The binder covers a mostly helical surface of a DUF2947 domain-containing protein from Ferrimonas, where tryptophan, phenylalanine and leucine side chains lie among arginines and acidic residues. All structures and binding outcomes here are computed predictions, and none has been measured.

Target sequence: MNYTDLDAYPFAWVFRRADLAISDEDKAQIRPLARHFAKQVWQREVSDDGAELDRLGNKDWPRRGDVWQDTVRWDDAFDSDEAELPEALSSHLVWNSETIVYICYDPEHILETRYGVFKRCWKAFLFAAEETLVVGRKRKETLWFTDETSVRRGIRP

Starting minibinder, 87 residues: SRLVREAVHRIMDISEERGGKELSAERKLEIVFEVAERRGIKIDREAVREEVRRYRRASLEAKADFNNPLRLYKALRDILRKMGYNL

Binder helix 1 sets Val8, His9 and Met12 against the target's aromatic patch of Phe11, Trp13 and Phe127. Binder helix 5 adds packing from Pro69, Leu70 and Tyr73, plus salt bridges to target Asp79 and Glu148. Every mutation is made in the binder, on the best design so far, called the reference.

Relative to the starting reference, V8I+M12N+S15Y greatly strengthens the predicted association. On binder helix 1, Ile8 keeps valine's contact with target Phe127 and, one carbon larger, also reaches Trp13. Binder Asn12 stays against target Trp13 and adds a hydrogen bond to Arg17, while binder Tyr15 rests on that arginine, where serine had no steady partner. The mutations share the credit, and this design becomes the reference.

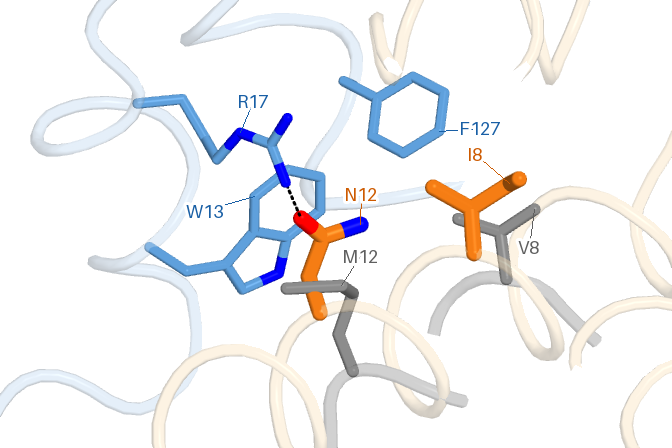
M12N and V8I beside target Trp13, Arg17 and Phe127, with old side chains gray, new ones orange and target residues blue. Dashes in these pictures mark polar contacts in a single prediction; the text goes by what most predictions agree on, which may be fewer bonds.

Given I8V+H9N+I43V, the design is expected to fall far short of the reference in binding. Binder Val8 loses target Trp13. Binder His9 lay against the aromatic patch, hydrogen bonding to target Trp13 and the Phe127 backbone, whereas asparagine meets only target Ala128. Binder loop position 43 has no steady contact either way, so the helix 1 losses are the likelier cause.

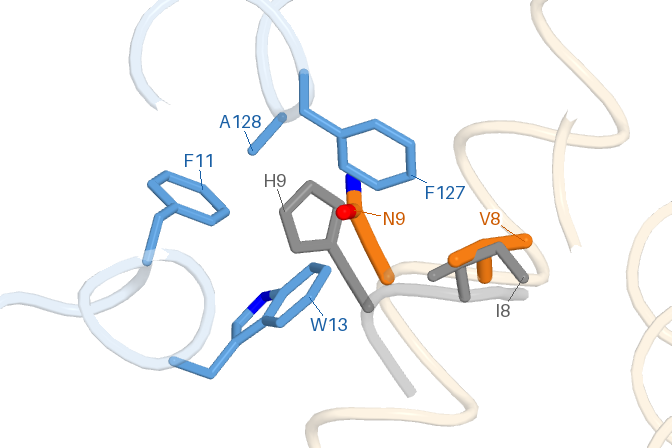
H9N and I8V with target Phe11, Trp13, Phe127 and Ala128.

If E16Y+R77Y is made, the binder is predicted to bind much worse. In the reference, binder Glu16 on helix 1 pairs with target Arg16, and binder Arg77 on helix 5 with target Asp79. Neutral tyrosines cannot form those salt bridges, a plausible cost, although the design cannot be placed reliably enough to read new contacts.

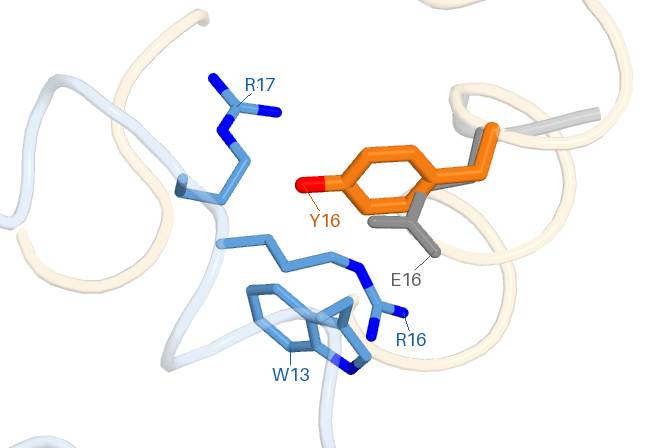
E16Y laid onto the reference pose, near target Trp13, Arg16 and Arg17.

Should H9S+Y15W be adopted, the target is expected to be held far more weakly. Binder Ser9 only grazes target Phe11 and Trp13 and lacks histidine's hydrogen bonds. Binder Trp15 rests on target Arg17 as tyrosine did, which points to the missing histidine ring as the main loss. Binder Tyr73 also loses its hydrogen bond to target Glu148.

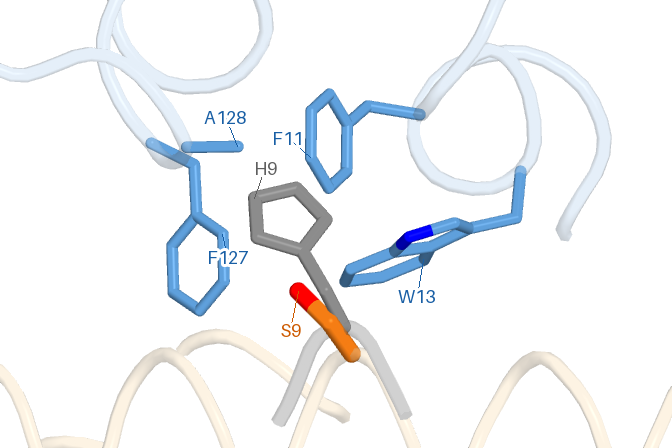
H9S with target Phe11, Trp13, Phe127 and Ala128.

Once I8V+N12M is introduced, the design becomes a much weaker predicted binder, with no dependable placement. It restores the starting residues at both positions while keeping binder Tyr15, so that tyrosine alone does not sustain the earlier gain. Binder Ile8, Asn12 or both matter, probably through their contacts with target Trp13 and Arg17.

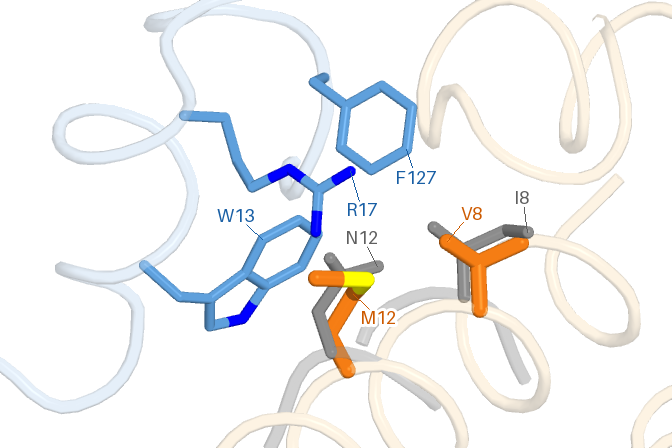
I8V and N12M beside target Trp13, Arg17 and Phe127.

Relative to the reference, E22I+R81A sharply weakens the computed association. Isoleucine removes the salt bridge from binder loop residue Glu22 to target Arg17. On helix 5, alanine removes binder Arg81, which only brushes target Glu148 in this reference. Neither replacement finds a steady partner, and the lost loop charge may be the larger cost.

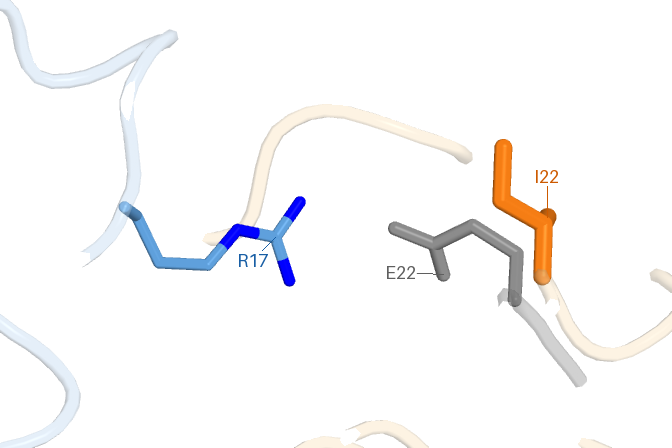
E22I with target Arg17.

Given R39E+N68V, predicted binding falls well below that of the reference. Binder Arg39 on helix 2 has no steady target contact, and binder loop residue Asn68 only skims target Asp19 and Leu20. The new complex is uncertain, and these sparse contacts do not explain the drop.

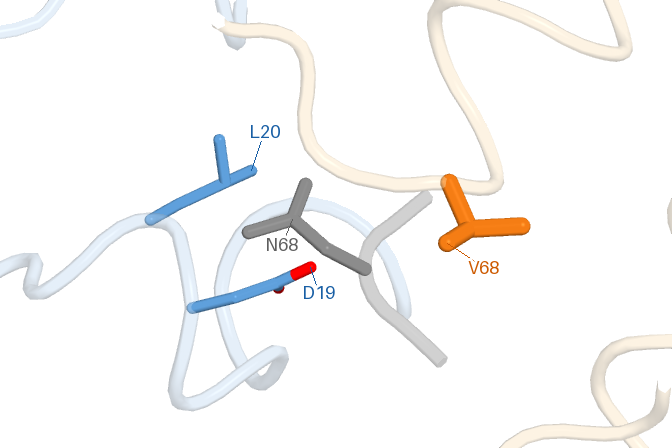
N68V near target Asp19 and Leu20.

If E16P+R39E+Y73G is made, modelled binding is far worse, and no trustworthy arrangement emerges. Besides the charge reversal on helix 2, the binder gives up Glu16, which pairs with target Arg16, and Tyr73, which contacts target Phe127 and Glu148. Proline and glycine both tend to destabilize helices, so the fold may suffer too.

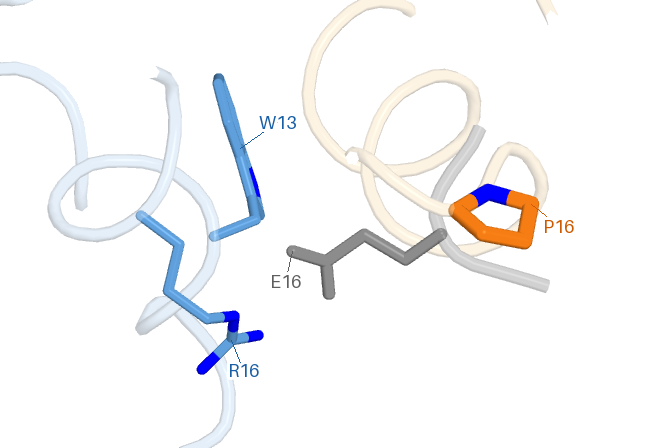
E16P laid onto the reference pose, beside target Trp13 and Arg16.

Should E16R+R81G be adopted, the predicted hold on the target is much weaker. Binder position 16 now carries the same charge as its former partner, target Arg16, and glycine may loosen binder helix 5. Both explanations are inferences, since the design's position on the target is unresolved.

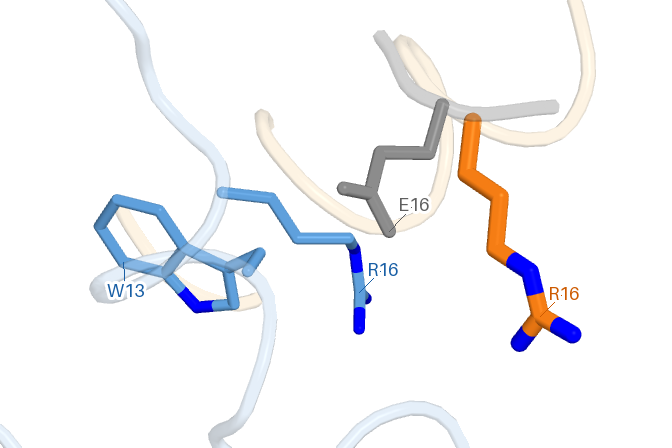
E16R laid onto the reference pose, beside target Trp13 and Arg16.

Once P69L+R71K is introduced, the design becomes a tighter predicted binder. On helix 5, binder Leu69 retains proline's contacts with target Trp13 and Arg17, extends to Leu20 and Phe127, and makes a backbone hydrogen bond with Asp19. Binder Lys71 keeps arginine's salt bridge to target Asp81. Fuller hydrophobic packing by leucine is the likely benefit, though it is not tested alone. Despite some lost packing along helix 1, this design becomes the reference.

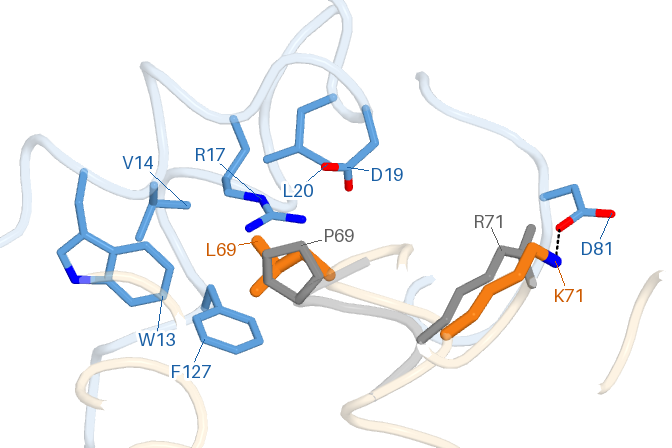
P69L and R71K with target Trp13, Arg17, Asp19, Leu20, Asp81 and Phe127.

Relative to this reference, S1T+L69Q+R81H weakens the predicted association. Binder Gln69 keeps the backbone hydrogen bond but loses target Leu20 and Phe127, which probably suit a polar amide less well. Target Glu148 also loses its backbone hydrogen bond with the binder's terminal Ser1 and the salt bridge that binder Arg81 makes in this reference. Any of these could contribute.

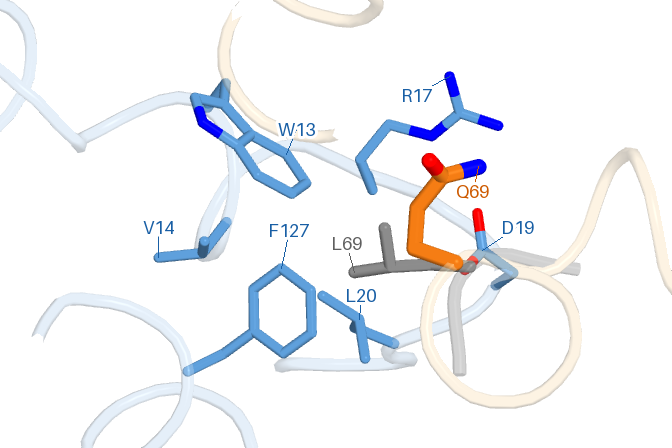
L69Q with target Trp13, Arg17, Asp19, Leu20 and Phe127.

Given R5L+L70Y, the design is expected to trail far behind the reference in binding. Leucine cannot replace the salt bridges from binder Arg5 on helix 1 to target Glu130 and Glu148. Binder Leu70 fits among target Leu20, Phe78, Lys123 and Phe127, where tyrosine may be too bulky. The modelled complex is too uncertain to confirm either idea.

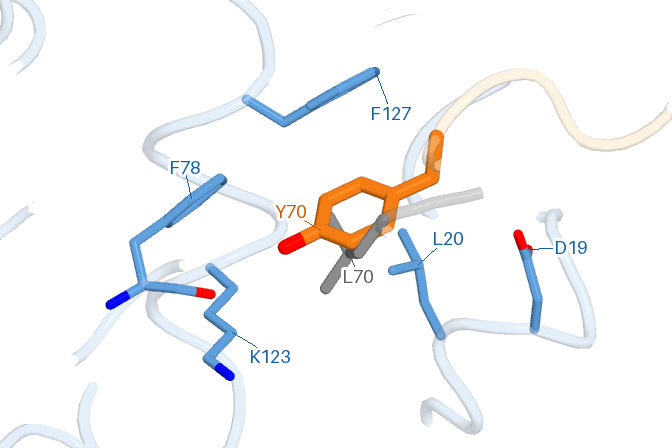
L70Y among target Asp19, Leu20, Phe78, Lys123 and Phe127.

If S1T+I8V is made, the binder is computed to bind far worse and has no well-defined placement. Both changes are chemically modest, but binder Ser1 bonds to target Glu148, and binder Ile8 spans target Trp13 and Phe127. Each return to valine has accompanied a large loss, suggesting that isoleucine's reach matters, although other mutations always come with it.

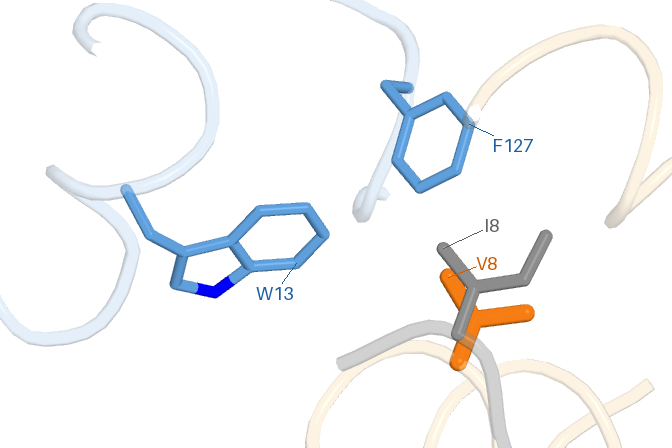
I8V beside target Trp13 and Phe127.

Should S1Y+H9M be adopted, the target is predicted to be held much more loosely. Methionine lacks the ring and polar nitrogens that let binder His9 lie against target Phe11 and hydrogen bond to Trp13. Tyrosine might also disturb the binder's terminus near target Glu148. The new contacts cannot be assigned with confidence.

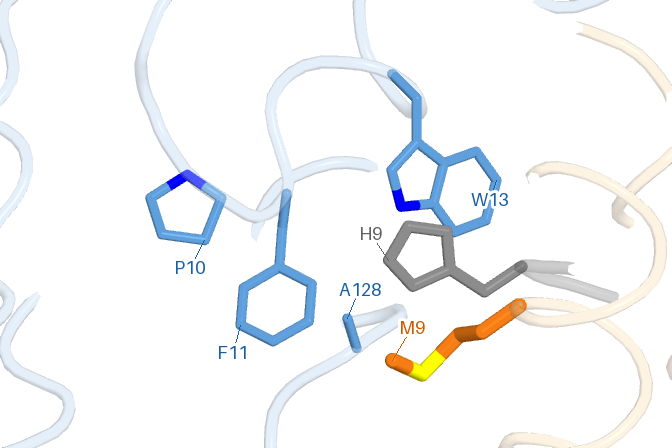
H9M with target Pro10, Phe11, Trp13 and Ala128.

Once N12F+N67D is introduced, the design is modelled as a much weaker binder. Binder Phe12 touches target Trp13 and Arg17 but cannot supply asparagine's hydrogen bond, while binder Asp67 on helix 4 preserves the backbone bond to target Arg17. Elsewhere, binder Arg5 loses target Phe127 and Glu130, and binder Leu69 loses target Leu20. The missing bond and these shifts may both count.

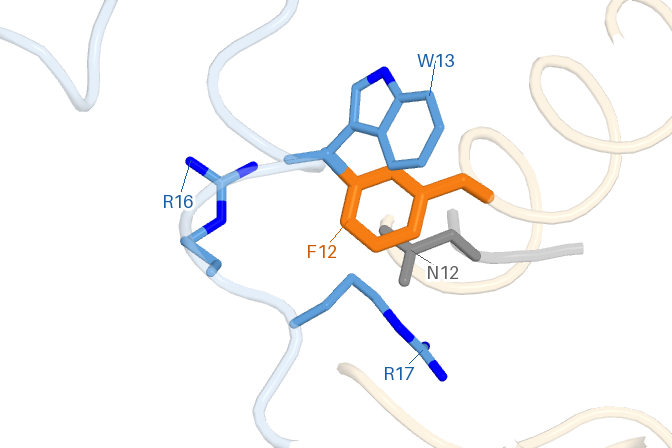
N12F beside target Trp13, Arg16 and Arg17.

Relative to the reference, H9Y+N12D+L69F greatly weakens the predicted association. Binder Tyr9 gains target Phe127 but loses the hydrogen bond to Trp13. Binder Asp12 forms a salt bridge with target Arg17, and binder Phe69 adds packing against target Val14 and Asp19. These richer contacts do not readily explain the result, though the lost bond, crowding or a partly buried charge could be responsible.

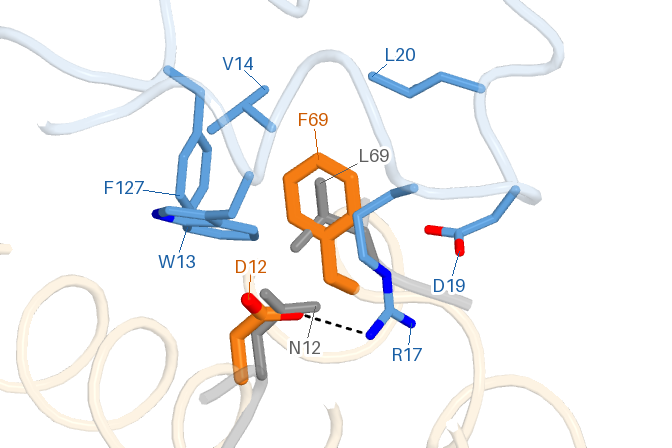
L69F and N12D with target Trp13, Val14, Arg17, Asp19, Leu20 and Phe127.

The best design overall carries V8I+M12N+S15Y+P69L+R71K. It has a confidently modelled interface and is predicted to bind far better than the start.

Final sequence: SRLVREAIHRINDIYEERGGKELSAERKLEIVFEVAERRGIKIDREAVREEVRRYRRASLEAKADFNNLLKLYKALRDILRKMGYNL

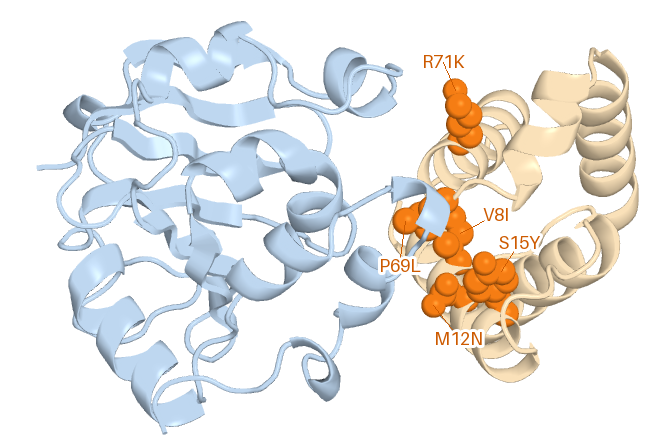
The final complex, with the target pale blue, the binder pale orange and side chains that differ from the start as orange spheres.

The predictions favor a binder that covers target Trp13, Leu20 and Phe127 with branched aliphatic side chains, here Ile8, Leu69 and Leu70, supported by the ring of binder Tyr73. Beside these, they favor residues that both pack and hydrogen bond: binder His9 against target Trp13, and neutral binder Asn12 between target Trp13 and Arg17. Around this core they favor complementary charges, with binder Glu16 and Glu22 facing target Arg16 and Arg17, and binder Arg2, Arg5, Lys71, Arg77 and Arg81 facing the target's acidic residues.

Because the mutations come in groups, each preference is an inference. The predictions argue against shortening binder Ile8, replacing His9 or Asn12, removing or reversing paired charges, and putting proline or glycine into the contact helices. They also give no support to aromatic bulk at binder positions 12, 69 or 70, even where it adds contacts.